Designing a nanobody against an archaeal TfoX domain protein

Our target was the TfoX N-terminal domain-containing protein from Archaea.

The target sequence: MPSGANSLEKVRSVLPEITARKMMGEYLLYMDGILFGGIYDDRLLLKITKASSTMLKEYDSALPYDGGGEMILFSEPYDEELLKKVVMAMVPELRK

The starting nanobody, numbered sequentially along its chain: QVQLVETGGGLVQPGGSLKLSCAASGSISDFRYMGWYRQAPGKQRELVATMNSGGRTESEDSVKGRFTISRDNAKNTVYLQMNSLKPEDTAVYYCNALYLGGNGDEYWGQGTQVTVSS

Computed backbone of the complex, before any changes:
């Protein structure tokens, strides 16, 4: 199911610095040009890194699509401070 | 680290045809999206056509009916068949591949020039 623009705005309200790229009803999310996650079926999914797996141990995992790699489901309602912290910690890990 | 190499660009007259190829150094079946973007001088890079891992395609309205995206997973190659070319199609065409889970990332080719001119 395609993700709605409302889902993107919820994430942007917490992380106003991100950029997003819409493709076939999915959103790809970038911080400082670094792809860190996406919005899939109105679910915020984060890449698994040392930081995200450590800081989000209690969060479930999910597949963004059939055949995709596992990601961490950052479920609503958002813990906004945690989301800020985890994304900022992930970016240096994902920078090439 | 995946490399994408475009071929098939060139100079063609209006109404002509070209077929672009994008060969990947790894399996293309793993990418969520593979497709083609173009950038004309002074304009922003724009999506031309893309195909997801399930085979669904999306294309810009101005190329629908004229351009067809396809792929050959065994050759790790995606194609753009370009028919009925117009001067407005003149641009550098870039291959793009995007993996959305696990350790994947986004990859771009270096681009191939397409020039449609009488």
């Amino acid at each position: 199911m395609p993700s709605g623009a409302n889902s993107l705005e919820k994430v942007r309200s917490v992380l106003p610095e991100i950029t997003a790229r819409k493709m076939m009803g999915e959103y790809l999310l970038y911080m400082d040009g670094i792809l860190f996650g996406g919005i899939y079926d109105d679910r915020l999914l984060l890449k698994i890194t040392k930081a995200s797996s450590t800081m989000l141990k209690e969060y479930d995992s999910a597949l963004p699509y059939d055949g995709g790699g596992e990601m961490i489901l950052f479920s609503e309602p958002y813990d906004e401070e945690l989301l800020k912290k985890v994304v900022m910690a992930m970016v240096p890990e994902l920078r090439k | 680290q995946v490399q994408l190499v475009e071929t098939g660009g060139g100079l063609v007259q209006p109404g002509g045809s070209l077929k672009l190829s994008c060969a990947a150094s790894g399996s293309i079946s793993d990418f969520r999206y593979m497709g083609w973007y173009r950038q004309a001088p002074g304009k922003q890079r724009e999506l031309v056509a893309t195909m997801n891992s399930g085979g669904r395609t999306e294309s810009e309205d101005s190329v629908k009916g004229r351009f067809t995206i396809s792929r050959d997973n065994a050759k790790n190659t995606v194609y753009l068949q370009m028919n009925s070319l117009k001067p407005e199609d003149t641009a550098v065409y870039y291959c793009n591949a995007l993996y959305l889970g696990g350790n994947g990332d986004e990859y771009w080719g270096q681009g191939t020039q397409v020039t449609v001119s009488s």

All the structures and binding effects you will meet here were predicted by computer, and none was measured.

The first trial changed the binder's Thr50 to Pro, Leu100 to His and Asp105 to Glu, and predicted binding was reduced. Thr50 had rested on the target's Met23, Leu100 against its Leu28, Tyr40 and Tyr65, and Asp105 had paired with its Lys96. The variant could not be placed reliably, so we cannot say which contact suffered.

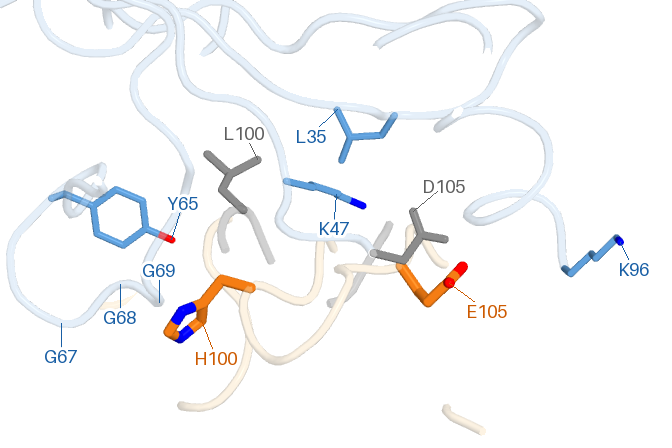
Leu100 to His and Asp105 to Glu, with old side chains gray, new ones orange, and target residues including Tyr65 and Lys96 blue. Throughout, dashed lines are the polar contacts of just the one model drawn; a bond that most other predictions lack is treated as absent in the text.

Back on the starting design, trial 2 took Tyr33 to Lys and Gly101 to Pro. Predicted binding fell sharply, and no trustworthy pose emerged. Tyr33 had lain against the target's Met23 and Met24, hydrogen bonding to the Met23 backbone and Glu26. Lysine may cover methionines poorly, though proline could also have distorted the CDR3 loop.

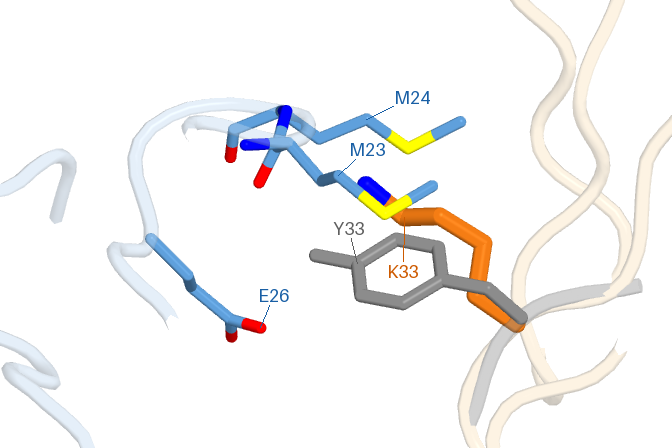
Tyr33 to Lys, laid onto the earlier pose, with target Met23, Met24 and Glu26.

Trial 3 combined Tyr33 to Val, Leu100 to Ile and Glu106 to Asn, and greatly reduced predicted binding. The pose was uncertain, but valine lacks tyrosine's reach, and neutral asparagine could not reproduce the salt bridge from Glu106 to the target's Arg21.

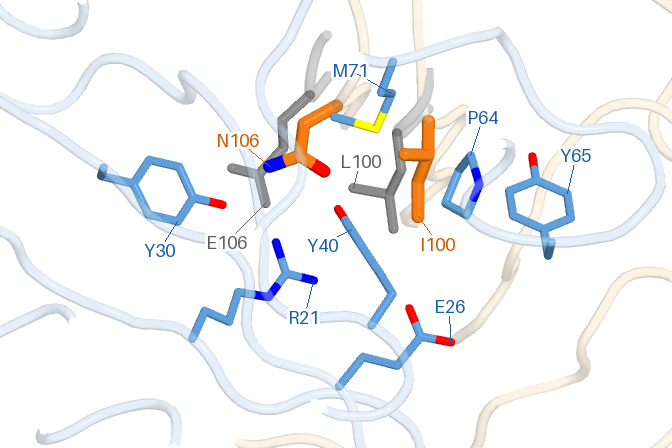
Leu100 to Ile and Glu106 to Asn, with target Arg21, Tyr40 and Tyr65.

In trial 4, Arg32 to Gln came with Thr57 to Ile. Predicted binding improved, and this became the running best. Position 32 gave up a salt bridge to the target's Glu26, stayed against its Tyr65 and added a backbone hydrogen bond there. The binder's Asn52 and Ser53 also engaged that tyrosine, while Tyr33 traded its earlier hydrogen bonds for one to target Tyr40. Position 57 only grazed target Met24 either way, so glutamine seemed the likelier cause, though it was not tested alone.

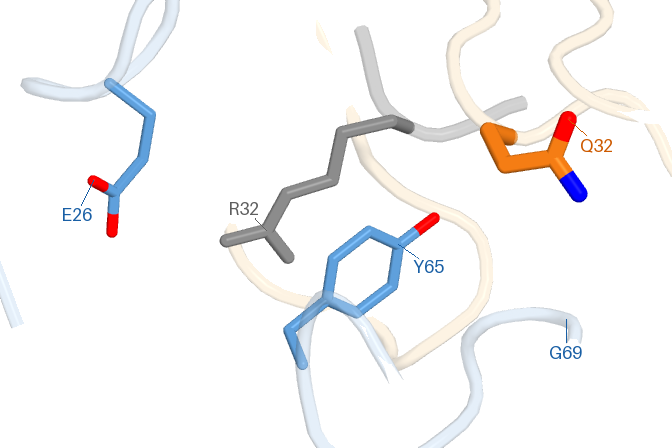
Arg32 to Gln, with target Glu26, Tyr65 and Gly69.

With both mutations carried forward, trial 5 changed Gln32 to Phe, Arg56 to Ser and Leu100 to Arg. Predicted binding dropped steeply. Leu100 had been nestled among the target's Leu35, Tyr40 and Met71; in a shifted pose, arginine went to its Gly67 and Gly69 instead, perhaps because a charge suited that greasy patch badly. The binder's positions 33 and 56 also lost their packing against target Met24.

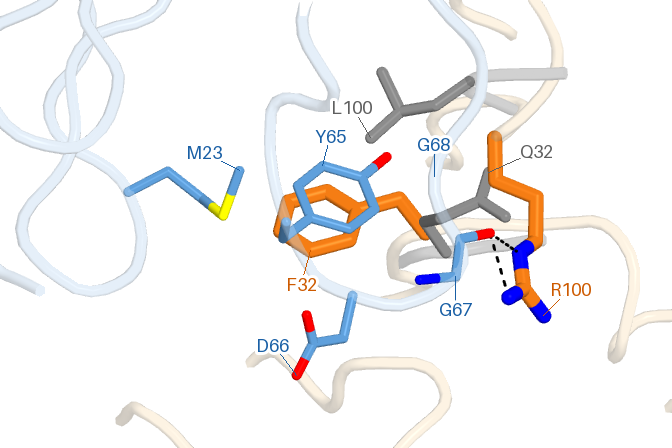
Leu100 to Arg and Gln32 to Phe, with the old binder laid onto the new pose beside target Tyr65 and Gly67.

Trial 6 brought Met51 to Ile, Gly54 to Tyr and Leu100 to Gln, and predicted binding was much reduced. Positions 51 and 54 stayed peripheral. Gln100 hydrogen bonded to the target's Gly37 backbone and Tyr40, but the pose moved, and the binder's Tyr33 and Ser53 lost their bonds to target Tyr40 and Tyr65. New hydrogen bonds, it seems, need not repay the loss of a well-fitted hydrophobic side chain.

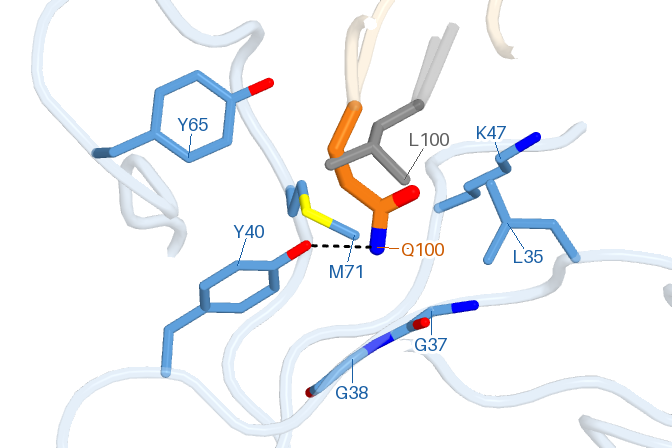
Leu100 to Gln, with target Leu35, Gly37, Tyr40 and Met71.

Trial 7 paired Glu58 to Asn with Leu100 to Trp. The reduction in predicted binding was large, and the pose unresolved. Glu58 had leaned on the target's Met24 and bonded to its backbone. Asparagine may have been too short for that job, or tryptophan too bulky for leucine's place.

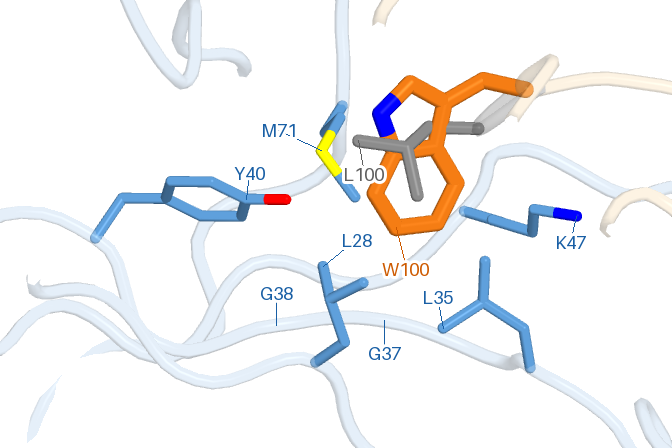
Leu100 to Trp, with target Leu28, Leu35, Tyr40 and Met71.

In trial 8, Glu58 to Asn appeared with Gly102 to Ile and Gly104 to Ser, and predicted binding again fell heavily. Both glycines had offered backbone hydrogen bonds to the target's Lys47. Side chains might have hindered the loop shape this required, but there was no dependable structure to check.

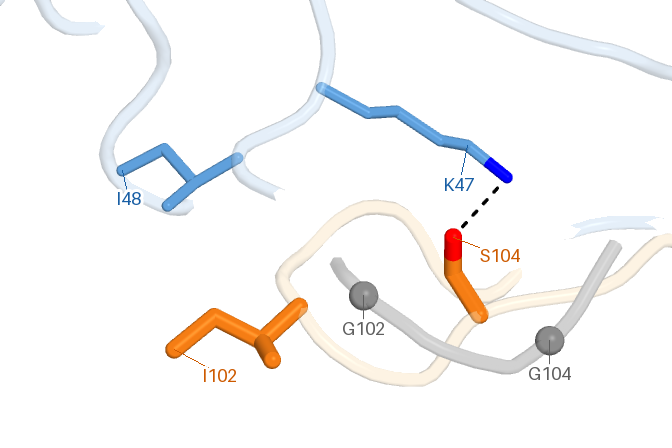
Gly104 to Ser and Gly102 to Ile, with target Lys47 and Ile48.

Trial 9 changed Tyr33 to Trp, Gly54 to Val and Glu106 to Pro. Predicted binding was strongly reduced. As the binder shifted, Val54 met the target's Asp66, and Trp33 kept target Met24 but let go of Met23 and Tyr40. Proline gave up Glu106's salt bridge to target Arg21 and hydrogen bond to Tyr30. Those losses probably outweighed the new contacts.

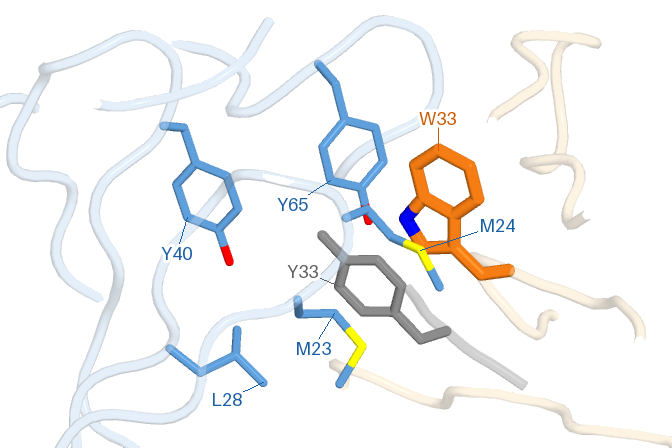
Tyr33 to Trp, with target Met23, Met24 and Tyr40.

For trial 10, the mutations were Tyr33 to Phe, Ser53 to Gly and Asn103 to Gln, and predicted binding was far weaker. Notice that this removed the hydroxyls of Tyr33, which had bonded to target Tyr40, and Ser53, which had bonded to target Tyr65 and Gly67. Either could have mattered, though the variant's placement was too uncertain to tell.

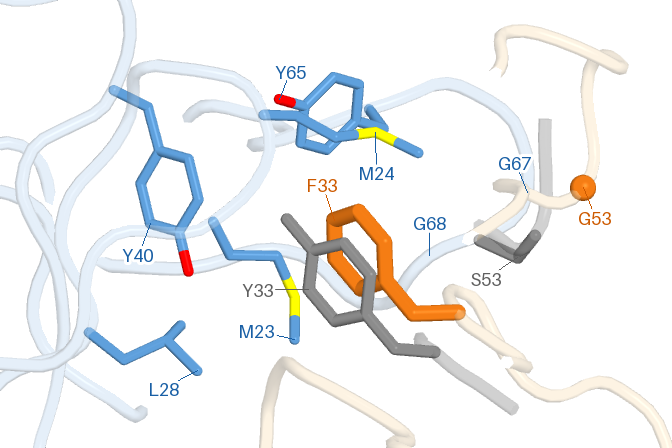
Tyr33 to Phe and Ser53 to Gly, with target Tyr40, Tyr65 and Gly67.

Trial 11, Tyr33 to Asn with Asn103 to Arg, cut predicted binding severely and gave no convincing pose. Asn103 had only brushed the target's Glu93 and Leu94, so I would suspect the missing ring over its Met23 and Met24, without excluding the new charge.

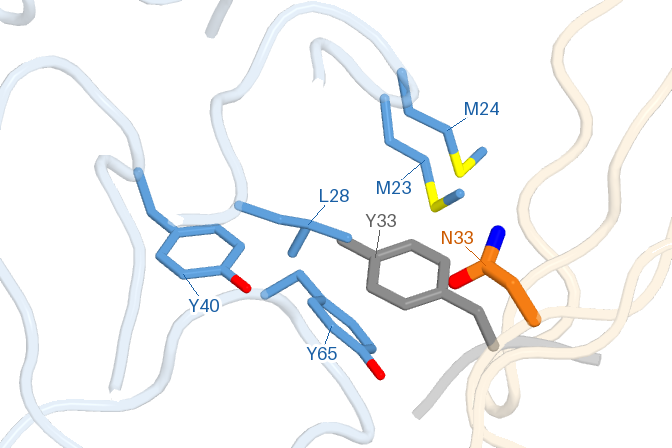
Tyr33 to Asn, with target Met23, Met24 and Tyr40.

Trial 12 took Asn52 to Tyr and Ile57 to Leu, and predicted binding was reduced. Position 57 remained marginal. Tyr52 kept its neighbours and reached further, to the target's Gly67 and Gly68, but the binder's Gln32 and Ser53 lost contacts with target Tyr65. The larger ring apparently gained ground at their expense.

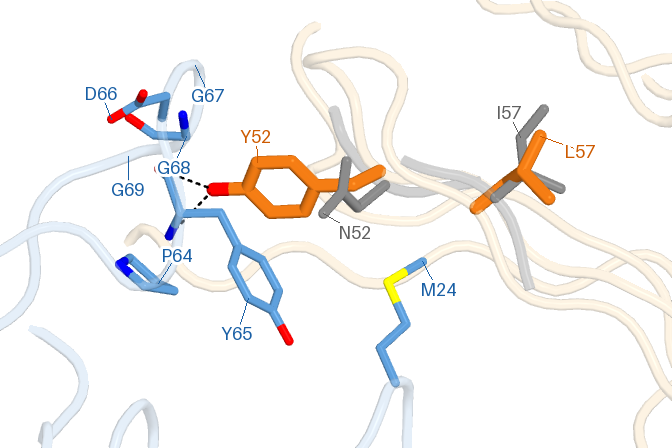
Asn52 to Tyr and Ile57 to Leu, with target Met24, Tyr65, Gly67 and Gly68.

Trial 13 changed Asn52 to Asp, Arg56 to Ser and Tyr99 to Lys. Predicted binding improved, and all three entered the running best. Curiously, each position lost something on the target: 52 its packing on Tyr65, 56 its packing on Met24, and 99 its backbone bond to Lys47. The gains lay elsewhere. The binder's Leu100 took up a backbone bond to that lysine and settled against target Gly37, while Gln32 bonded to target Tyr40. Better seating may explain the result, but no single mutation could be credited.

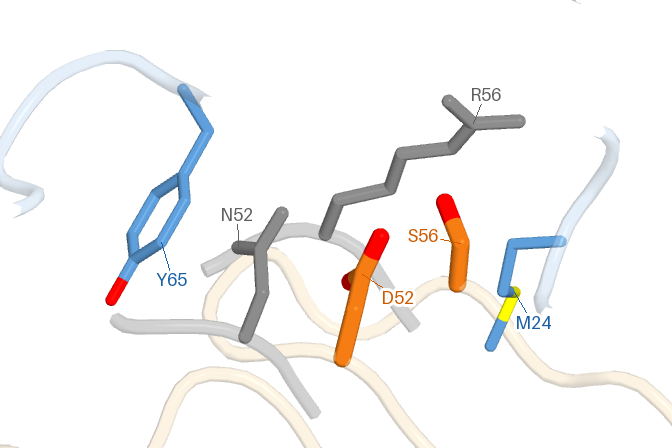
Asn52 to Asp and Arg56 to Ser, with target Met24 and Tyr65.

In trial 14, Asp52 to Asn and Lys99 to Tyr were joined by Leu98 to Ile. Predicted binding was essentially unchanged, and the running best stayed. The two reversions restored contacts with the target's Tyr65 and Lys47, and isoleucine sat on its Leu28 as leucine had. Meanwhile, the binder's Leu100 lost target Leu28 and Gly37, suggesting a roughly even trade.

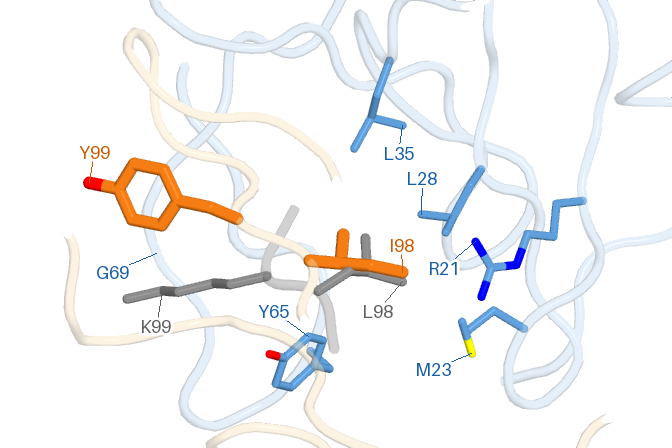
Leu98 to Ile and Lys99 to Tyr, with target Leu28, Tyr65 and Gly69.

Trial 15 combined Phe31 to Met, Tyr33 to Phe and Leu100 to Tyr. Predicted binding fell a long way, with no reliable pose. Phe31 had made no lasting contact, so suspicion fell on the lost hydroxyl at 33 and the larger ring at 100, both positions that had engaged the target's Tyr40.

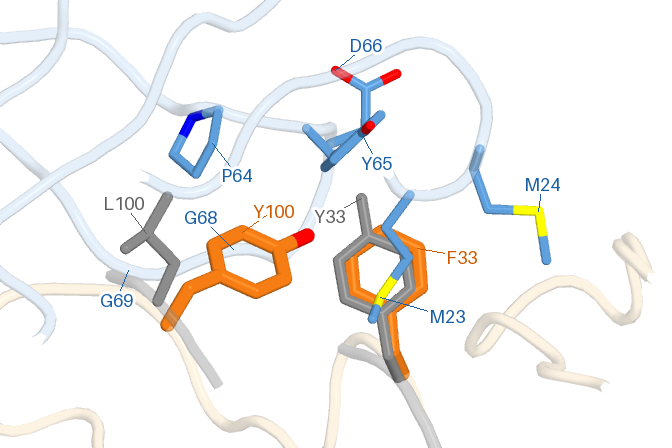
Leu100 to Tyr and Tyr33 to Phe, with target Met23, Met24 and Tyr65.

Trial 16 changed Thr50 to Leu, Ser56 to Leu and Lys99 to Leu, greatly reducing predicted binding. The leucines added no contacts: Leu50 still touched target Met23, Leu56 skimmed target Met24, and Leu99 had no steady partner. The harm may have been indirect, since the binder's Gln32 and Tyr33 lost their hydrogen bonds to target Tyr40, and Leu100 left target Leu35.

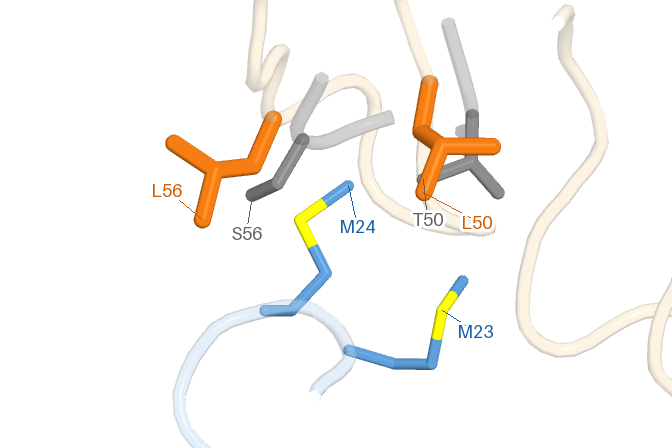
Thr50 to Leu and Ser56 to Leu, with target Met23 and Met24.

Trial 17 paired Ser56 to Gly with Leu100 to Ile, and predicted binding was sharply reduced. Isoleucine occupied much the same patch and added the target's Pro64, but lost its Leu28 and the backbone bond to its Lys47. The binder's Asn96 also lost its bond to target Arg21. Side-chain branching may therefore matter, although Gly56, still at the fringe, could have loosened CDR2.

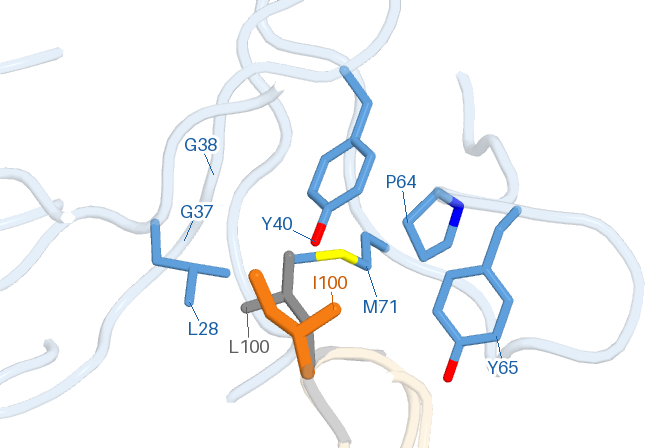
Leu100 to Ile, with target Leu28, Tyr40, Pro64 and Met71.

So the overall best came from trial 13, carrying Arg32 to Gln, Asn52 to Asp, Arg56 to Ser, Thr57 to Ile and Tyr99 to Lys. Its predicted binding was greatly improved over the start, with moderate confidence in the modelled interface.

The final sequence: QVQLVETGGGLVQPGGSLKLSCAASGSISDFQYMGWYRQAPGKQRELVATMDSGGSIESEDSVKGRFTISRDNAKNTVYLQMNSLKPEDTAVYYCNALKLGGNGDEYWGQGTQVTVSS

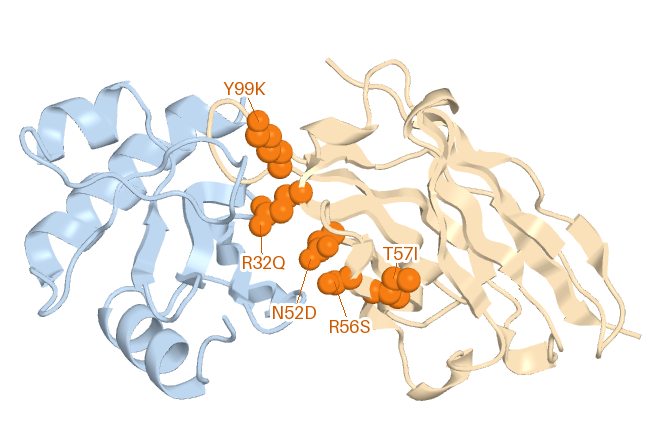
The final complex, with the target pale blue, the binder pale orange, and side chains that differ from the start as orange spheres.

What, then, did this target want? Remembering that mutations always came in groups, the predictions favored leucine at binder position 100, fitted among the target's Leu28, Leu35, Gly37, Tyr40 and Met71. They favored tyrosine at 33, covering target Met23 and Met24 and joining the binder's Gln32 in hydrogen bonding to target Tyr40. Every variant that replaced Leu100 or Tyr33 fared worse, even with a close chemical relative.

Around that core, the predictions favored glutamate at 106 for target Arg21 and Tyr30, glutamate at 58 for target Met24, an aliphatic side chain at 98 for target Leu28, and glycines at 102 and 104 for backbone bonds to target Glu70 and Lys47. Small polar residues suited binder positions 50, 52 and 56. What the predictions argued against was adding bulk there, putting prolines at the interface, removing those glutamates, or buying new contacts at the cost of the fit around Tyr33 and Leu100.